Residue replacements in an antibody Fv against Perkinsus BolA-like protein 1

Target, BolA-like protein 1 from Perkinsus (possibly a single domain): MSRATYTAILRKVTDRLKPTLINIIDDSAKHASHAPMRGSDRLETHFRVEVVSDGFKGLNRVQRQKLMYSILSEEMDSNPGGTVHALSMSCKTPDEVNNSNH

Starting Fv and first baseline, with heavy (HC) and light (LC) chains each numbered sequentially: VH: QVQLVQSGAEVKKPGSSVKVSCKASGGSSSNYQISWVRQAPGQGLEWMGGIIPVIAYTNYAQKFQGRVTITADESTSTAYMELSSLRSEDTAVYYCARKDINKYSPLAFDIWGQGTMVTVSS VL: DIQMTQSPSTLSASVGDRVTITCRASQSKLFITAWYQQKPGKAPKLLIYKDSNLQSGVPSRFSGSGSGTEFTLTISSLQPDDFATYYCQQSTLFEATFGGGTKVEIK

The predicted pose of the binder on its target:
Amino acid sequence: MSRATYTAILRKVTDRLKPTLINIIDDSAKHASHAPMRGSDRLETHFRVEVVSDGFKGLNRVQRQKLMYSILSEEMDSNPGGTVHALSMSCKTPDEVNNSNH
Amino acid sequence: QVQLVQSGAEVKKPGSSVKVSCKASGGSSSNYQISWVRQAPGQGLEWMGGIIPVIAYTNYAQKFQGRVTITADESTSTAYMELSSLRSEDTAVYYCARKDINKYSPLAFDIWGQGTMVTVSS
Amino acid sequence: DIQMTQSPSTLSASVGDRVTITCRASQSKLFITAWYQQKPGKAPKLLIYKDSNLQSGVPSRFSGSGSGTEFTLTISSLQPDDFATYYCQQSTLFEATFGGGTKVEIK
């Protein structure tokens, strides 16, 4: 199940944000034909990423998105070797998740 | 389907080291953590640390920092825990336990190894 | 550094009793609470995950509740198979801490 882009997202976000929770959903099959476009088993183009980390403390939604794109810049298709076309994200602090679970 | 099988019991002298293995068998996901949990005779469960093998990310309980090393070999689906500078109070059963780090999983240790007894005596 | 206080440490009960075990965490931040049952000579068995979800194959007489820093495991009508030691656990993605355990004994 491990894939190069999926694993890179997991590694980079884990190293930079030390999240209390992370969920990475590869939606690429929902948005692609069966034809491969690169040398891997299939292209990894569409992801949903949910991250809970104290690293987001004091950041608004736009700042959190900018931080995540900064962390994952090499994976985005705007850079050479990147394949990610669409990245949907939910970025929260532990306190925000705890307050919403009531 | 997934099982964790640990190495056999060990008898060790104080000051030595022990290395316990934990092999996953029956299909596996690359998105899991393997943790080590010990239990001294008549005592409770004590989390020692864990590893996410696919990214080689380790985390250790503060109590064991500096004495424990957790590693994994993805090619054999095996994790290892090495505890150094053994003392008699390290006599315990050592469990490995696995959790899937997928949001839709329990995010709890739902698969446990059988345990490895380590006895430290002179 | 999560610290867990579990009470009581030992509990004597009869078949049919309602049993409640309490676990208190040192922090009110995000925790994923789990409960485990352990019988002598065996590895722990997961009962409750994510605070209140019943693990597959676990009898419905077991339930978990709580929020913030205080969590409970309840056995609504104790059965002979339920005499065991119970552990709470709080965790983040990478770290975990167990409570001290509660031994449930026949009265």

All structures and effects on binding come from computational prediction, and none is measured.

Step 1. Once HC Tyr104→Leu/HC Leu107→Thr/LC Leu93→Pro is in the sequence, predicted affinity is much lower. In the baseline, HC Tyr104 rests on target Ile25 and HC Leu107 grazes target Leu21, while LC Leu93 packs against target Ile22 and forms a main-chain hydrogen bond with target Thr20. The variant has no reliable placement, so the baseline stays. Proline lacks an amide hydrogen and may disturb this backbone pairing.

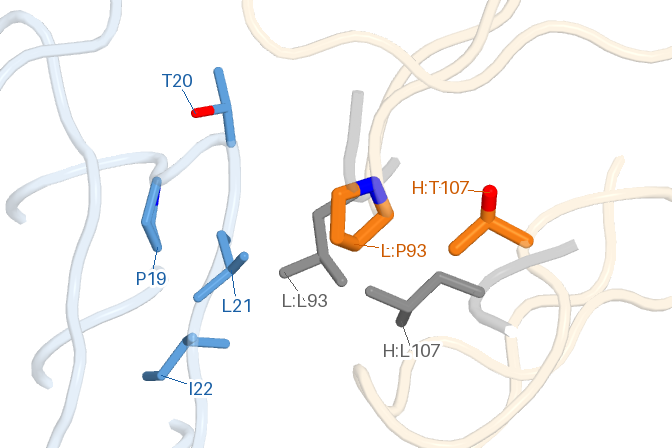
LC Leu93→Pro and HC Leu107→Thr near target Pro19 to Ile22, with old side chains gray, new ones orange and target residues blue. Each close-up shows one of several predicted models, with close polar atoms joined by dashes; the text follows the consensus of the predictions, so the two can differ.

Step 2. The binder with HC Val54→Thr/HC Ile55→Trp/HC Lys103→Gln is predicted to underperform the baseline by far. It docks uncertainly and is dropped. HC Val54 only brushes the target helix, whereas HC Ile55 sits against its Leu10, Arg11 and Thr14, where an indole may be too bulky. Glutamine also cannot keep the salt bridge from HC Lys103 to target Glu50.

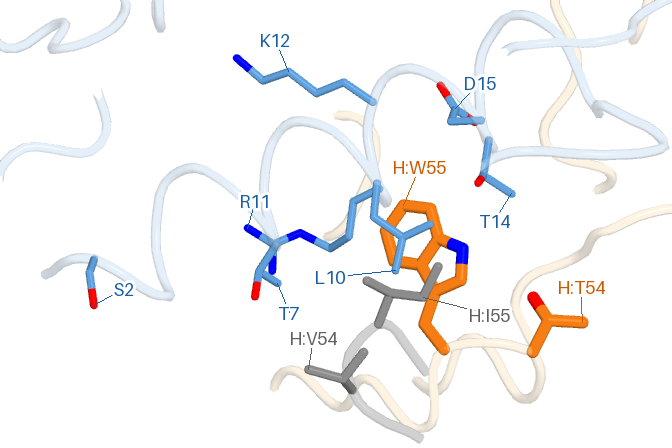
HC Ile55→Trp and HC Val54→Thr near target Thr7, Leu10, Arg11 and Thr14.

Step 3. Predicted affinity for HC Val54→Tyr/HC Ile55→Leu/HC Tyr104→Leu is severely compromised. No dependable complex emerges, and the baseline stands. The replacements reshape the CDR-H2 surface facing target Leu10 and remove the ring lying on target Ile25. Either change could spoil the fit.

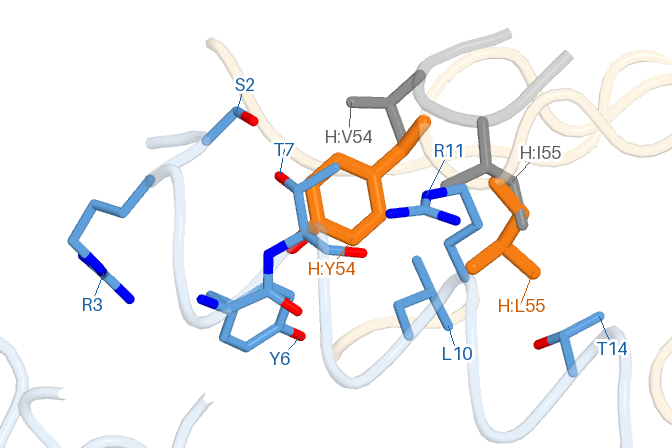
HC Ile55→Leu and HC Val54→Tyr near target Tyr6, Leu10 and Thr14, with the variant laid onto the earlier design's pose.

Step 4. With HC Lys103→Leu/HC Tyr104→Phe in place, affinity is expected to be lower. These CDR-H3 side chains lose, respectively, the charge that pairs with target Glu50 and the hydroxyl of the ring on target Ile25. Losing polar groups beside target Asn23 may be unfavorable, but the binding mode is too uncertain to tell. Neither replacement is kept.

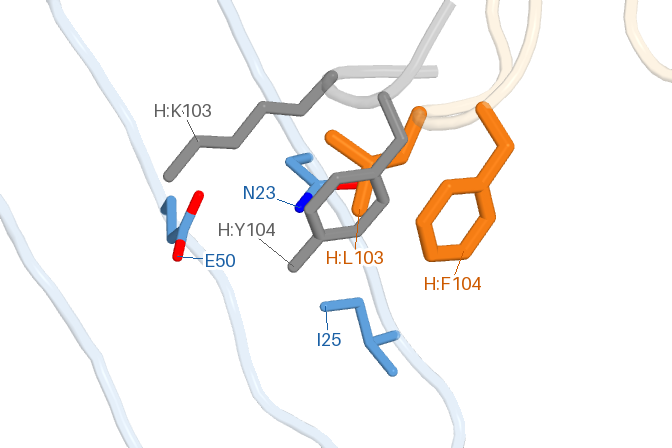
HC Lys103→Leu and HC Tyr104→Phe with target Asn23, Ile25 and Glu50.

Step 5. The binder with HC Lys103→Tyr/LC Lys29→Val/LC Leu30→Ile roughly matches the baseline in predicted affinity. HC Tyr103 gives up the salt bridge but packs against target Leu21 and Asn23, hydrogen bonding to the latter through its backbone. LC position 30 shifts from target Leu21 and Val97 to Thr20 and Pro94, while LC position 29 stays peripheral. The salt bridge thus appears dispensable. The baseline is unchanged.

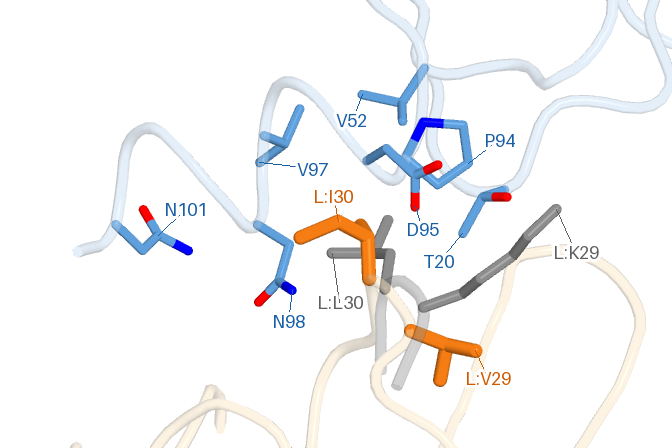
LC Leu30→Ile and LC Lys29→Val near target Thr20, Pro94, Val97 and Asn98.

Step 6. Predicted affinity for HC Leu107→Gly/LC Phe94→Tyr is compromised. Glycine removes a light contact with target Leu21 and may loosen CDR-H3. Tyrosine adds a hydroxyl to a ring that lies against target Thr14 and Pro19, perhaps crowding it. The variant cannot be positioned with confidence and is set aside.

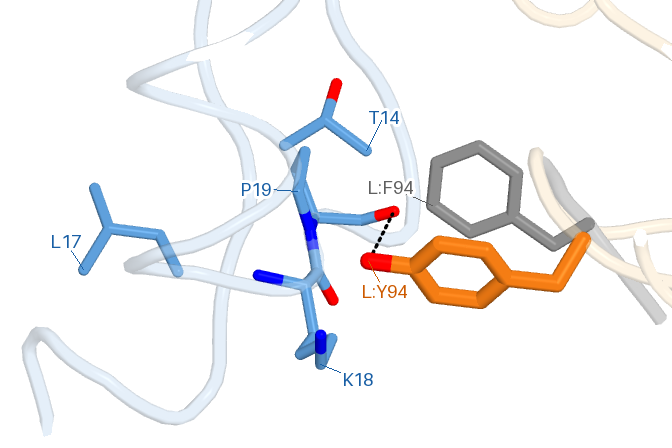
LC Phe94→Tyr with target Thr14, Leu17, Lys18 and Pro19.

Step 7. Once HC Ile55→Leu/LC Leu93→Tyr is introduced, computed affinity is much lower. The replacements alter the branching against the target helix and put a large ring where leucine meets target Ile22. Both may fit poorly, although no trustworthy structure is available to show it. The baseline holds.

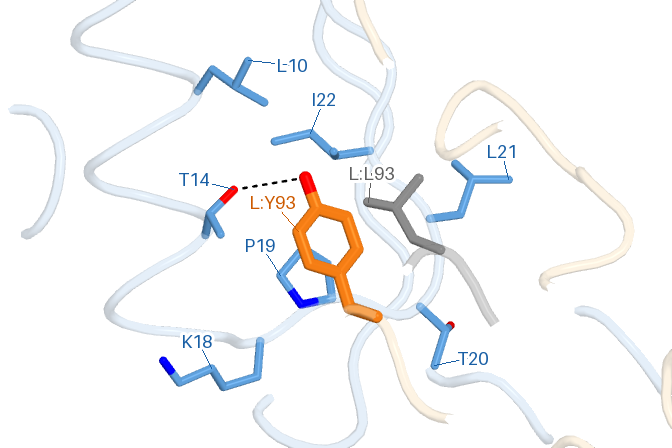
LC Leu93→Tyr near target Pro19, Thr20 and Ile22.

Step 8. The binder with HC Lys103→Tyr/LC Phe94→Leu is predicted to outbind the baseline by a wide margin, and becomes the new baseline. HC Tyr103 keeps the contact with target Asn23 without pairing with Glu50. In CDR-L3, LC Leu94 lies against target Lys18, whereas the ring touched target Thr14 and Pro19. The smaller side chain may let the loop settle better. The tyrosine also appears in step 5, with different partners and no gain, so neither replacement can take sole credit.

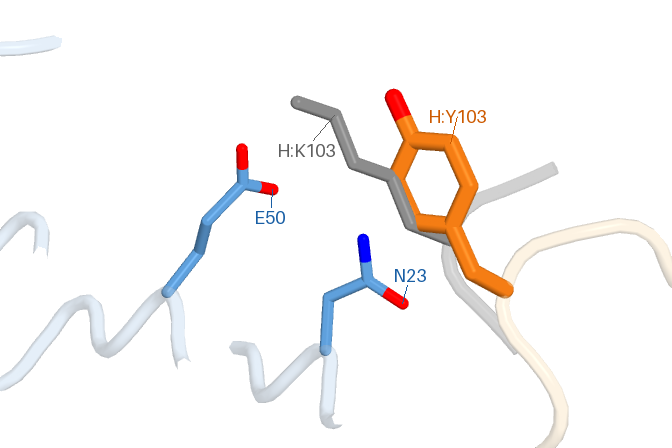
HC Lys103→Tyr with target Asn23 and Glu50.

Step 9. Predicted affinity for HC Ile55→Phe/HC Tyr103→His is compromised, and the pair is discarded. HC Phe55 still covers target Leu10, Arg11 and Thr14, while HC His103 retains target Asn23 and reaches Ile25. These contacts do not explain the decline.

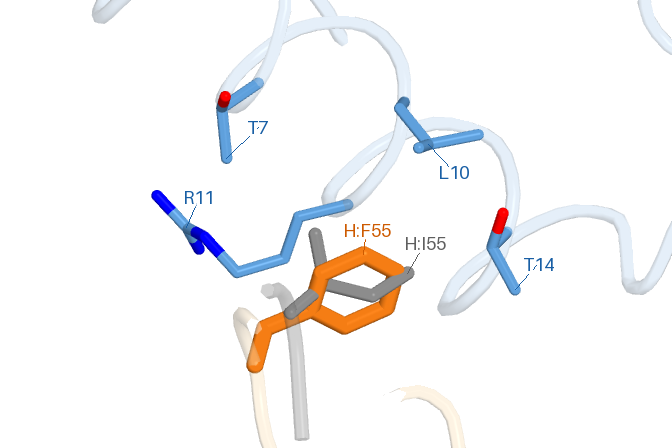
HC Ile55→Phe with target Thr7, Leu10, Arg11 and Thr14.

Step 10. With HC Asn31→Gln/LC Leu30→Asn present, affinity is expected to be lower, so the baseline remains. HC Gln31 packs against target Tyr6, which the asparagine only skims in this baseline. LC Asn30 keeps target Val97 but loses target Leu21, Val52 and the backbone hydrogen bond to Asn98. Reduced coverage of this nonpolar patch may outweigh the added contact.

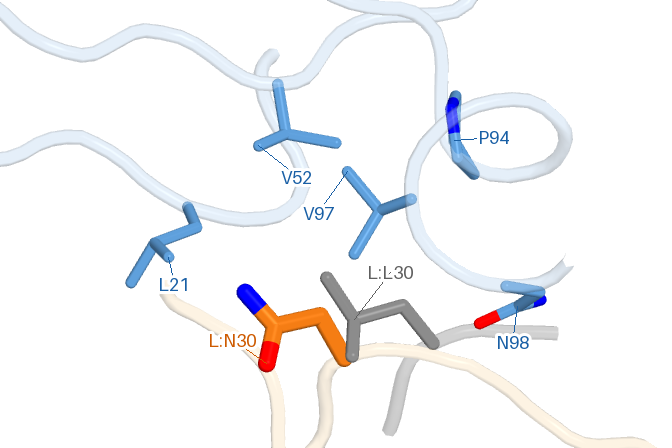
LC Leu30→Asn near target Leu21, Val52, Val97 and Asn98.

Step 11. The binder with HC Tyr103→Leu/LC Leu30→Asp is predicted to fall far short of the baseline. It finds no convincing orientation and is not retained. The ring on target Asn23 is gone, and a carboxylate replaces the leucine on the nonpolar patch, where shedding water would probably be costly.

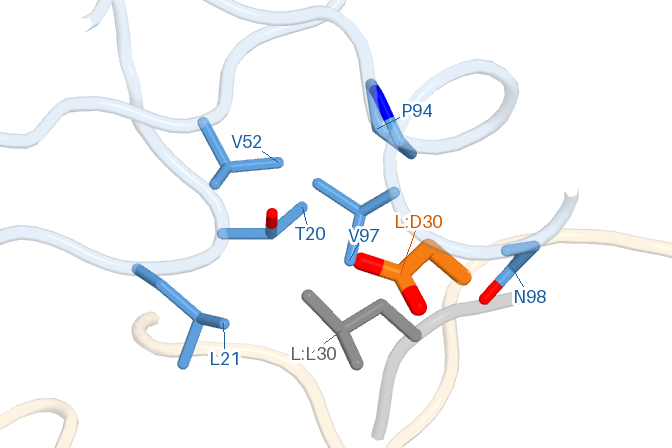
LC Leu30→Asp near target Leu21, Val52 and Val97.

Step 12. Predicted affinity for LC Leu30→Ile/LC Thr92→Asn is compromised, leaving the baseline in place. LC Ile30 preserves the contacts with target Leu21, Val97 and Asn98 but misses Val52. LC Asn92 meets target Thr20 as the threonine does, and LC Leu94 gains target Pro19. Such small differences offer no clear cause.

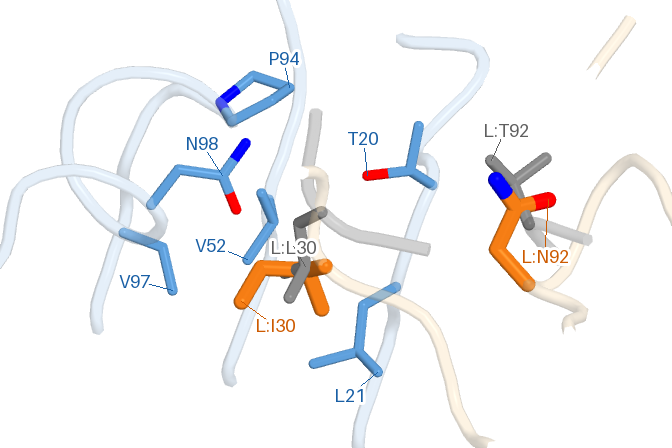
LC Leu30→Ile and LC Thr92→Asn near target Thr20, Leu21, Val52 and Val97.

Step 13. Once HC Val54→Ile/LC Lys29→Ile is in the sequence, predicted affinity is higher, and both replacements are carried forward. The extra carbon of HC Ile54 turns a glancing contact with target Leu10 into nonpolar packing, while LC Ile29 remains marginal. New hydrogen bonds join HC Asn31 to target Tyr6, HC Asn102 to target Asn23, and the main chains of HC Tyr103 and target Ile22. Closer packing on the helix may help seat the heavy chain, although neither replacement is tested alone.

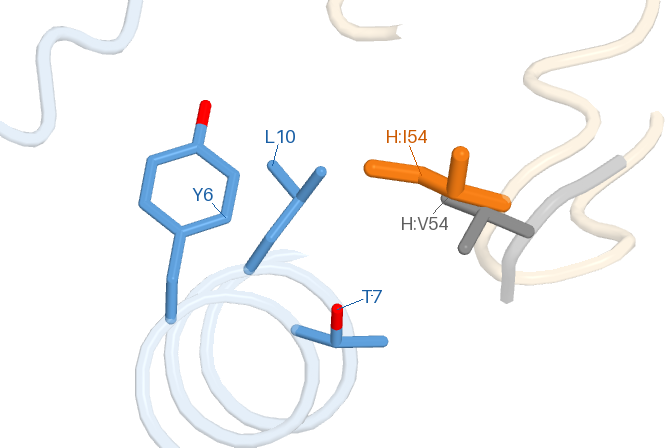
HC Val54→Ile with target Tyr6, Thr7 and Leu10.

Step 14. The binder with LC Ser28→Gln/LC Leu30→Asn/LC Phe31→Gln is predicted to be about level with the baseline, which is retained. Here the baseline's LC Leu30 leans on target Asn98 rather than the nonpolar patch. LC Asn30 keeps that contact and adds hydrogen bonds to target Val97 and Asn98, and the LC Gln28 backbone also bonds to Asn98. LC position 31 makes no lasting contact either way. Loss of the bond between HC Asn102 and target Asn23 may offset these gains.

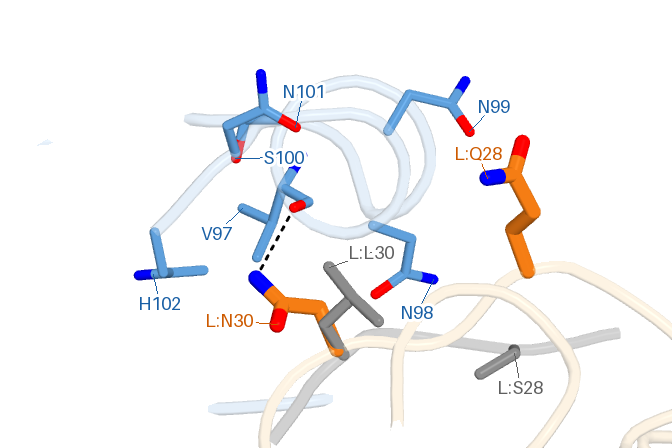
LC Leu30→Asn and LC Ser28→Gln near target Val97, Asn98 and Asn101.

Step 15. Predicted affinity for HC Ile52→Leu/HC Tyr103→Arg/LC Leu94→Ile is severely compromised, and the set is rejected. HC position 52 stays marginal, and LC Ile94 still meets target Lys18. HC Arg103 keeps target Asn23 but loses target Leu21 and the main-chain bond to Ile22. HC Asn102 and HC Tyr104 also release target Asn23, and HC Ile54 leaves target Leu10, suggesting a broadly loosened heavy chain.

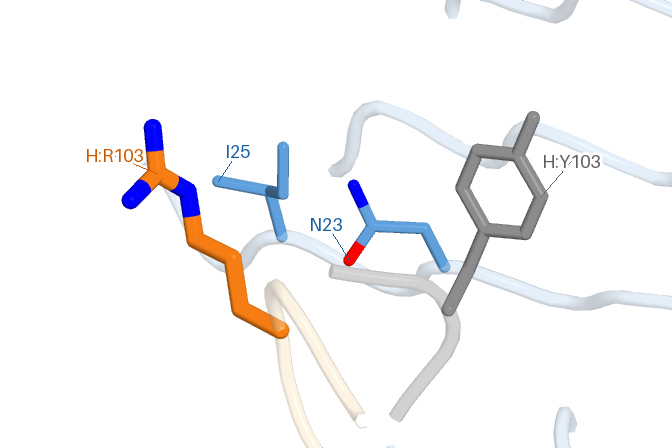
HC Tyr103→Arg with target Asn23 and Ile25, the old binder laid onto the new pose.

Step 16. With HC Ile101→Val/LC Leu30→His/LC Leu93→Ile in place, computed affinity is much lower, and the baseline stays. LC Ile93 reproduces the leucine's contacts, and LC His30 adds contacts at target Val97 and Asn98. However, the shorter HC Val101 no longer reaches target Leu10, and HC Ile54 loses it too. Uncovering this hydrophobic residue is a plausible cause.

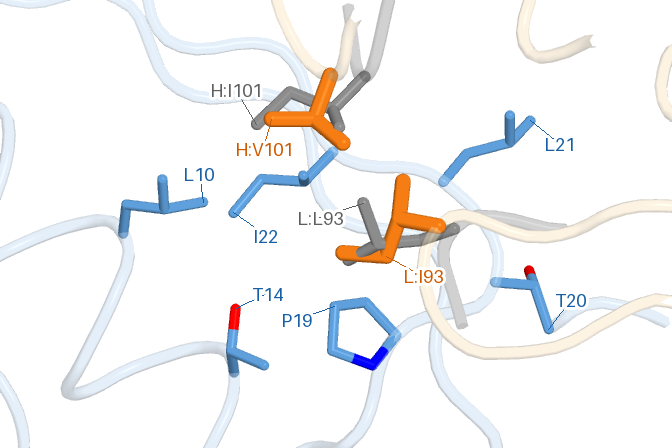
LC Leu93→Ile and HC Ile101→Val near target Leu10, Pro19, Thr20 and Ile22.

Step 17. The binder with HC Ser29→Leu/HC Ser105→Arg/LC Ile32→Arg is predicted to outbind the baseline, and all three replacements are kept. LC Arg32 extends the isoleucine's packing on target Leu21 to Thr20, plausibly through its long aliphatic stem. Neither HC position contacts the target consistently before or after, so any contribution is probably indirect. Nearby, the HC Ser30 backbone gains a hydrogen bond to target Arg3. HC Asn102 takes over the bond to target Tyr6 from HC Asn31, and now packs against target Asn23 instead of bonding to it.

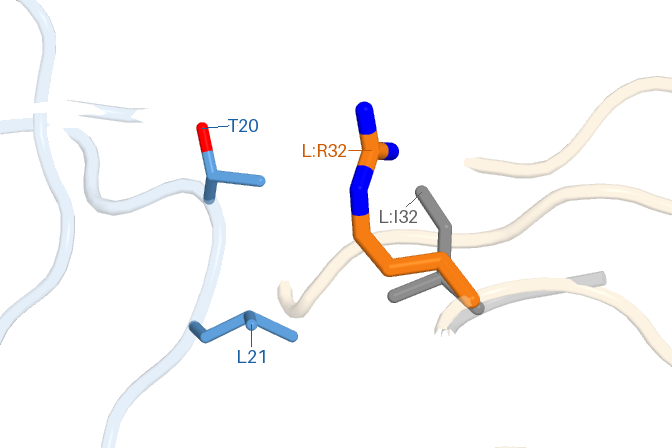
LC Ile32→Arg with target Thr20 and Leu21.

The best design overall combines steps 8, 13 and 17. It has a confidently modelled interface and far higher predicted affinity than the starting Fv.

Final sequence: VH: QVQLVQSGAEVKKPGSSVKVSCKASGGSLSNYQISWVRQAPGQGLEWMGGIIPIIAYTNYAQKFQGRVTITADESTSTAYMELSSLRSEDTAVYYCARKDINYYRPLAFDIWGQGTMVTVSS VL: DIQMTQSPSTLSASVGDRVTITCRASQSILFRTAWYQQKPGKAPKLLIYKDSNLQSGVPSRFSGSGSGTEFTLTISSLQPDDFATYYCQQSTLLEATFGGGTKVEIK

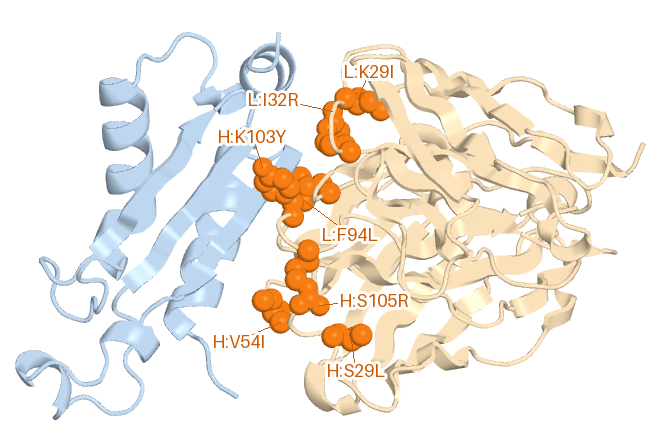
The whole final complex, with the target pale blue, the binder pale orange and side chains that differ from the start as orange spheres.

On the target helix, the predictions favor branched aliphatic side chains around Leu10, supplied by HC Ile54, Ile55 and Ile101, with HC Tyr57 against target Thr14. Along the target strand from Thr20 to Ile25, they favor backbone hydrogen bonds supported by packing from HC Tyr103, HC Tyr104 and LC Leu93. A salt bridge to target Glu50 is not required. The best model also places LC Leu94 on target Lys18 and LC Arg32 across target Thr20 and Leu21. Small polar residues serve the edges, with HC Ser30, Asn31 and Asn102 bonding to target Arg3 or Tyr6, and LC Ser28 to target Asn98.

The predictions disfavor variants that replace HC Ile55, HC Tyr104 or LC Leu93, shorten HC Ile101 or Leu107, exchange the ring of HC Tyr103, or put aspartate at LC position 30. Because every replacement is tested alongside others, these are tendencies rather than isolated effects.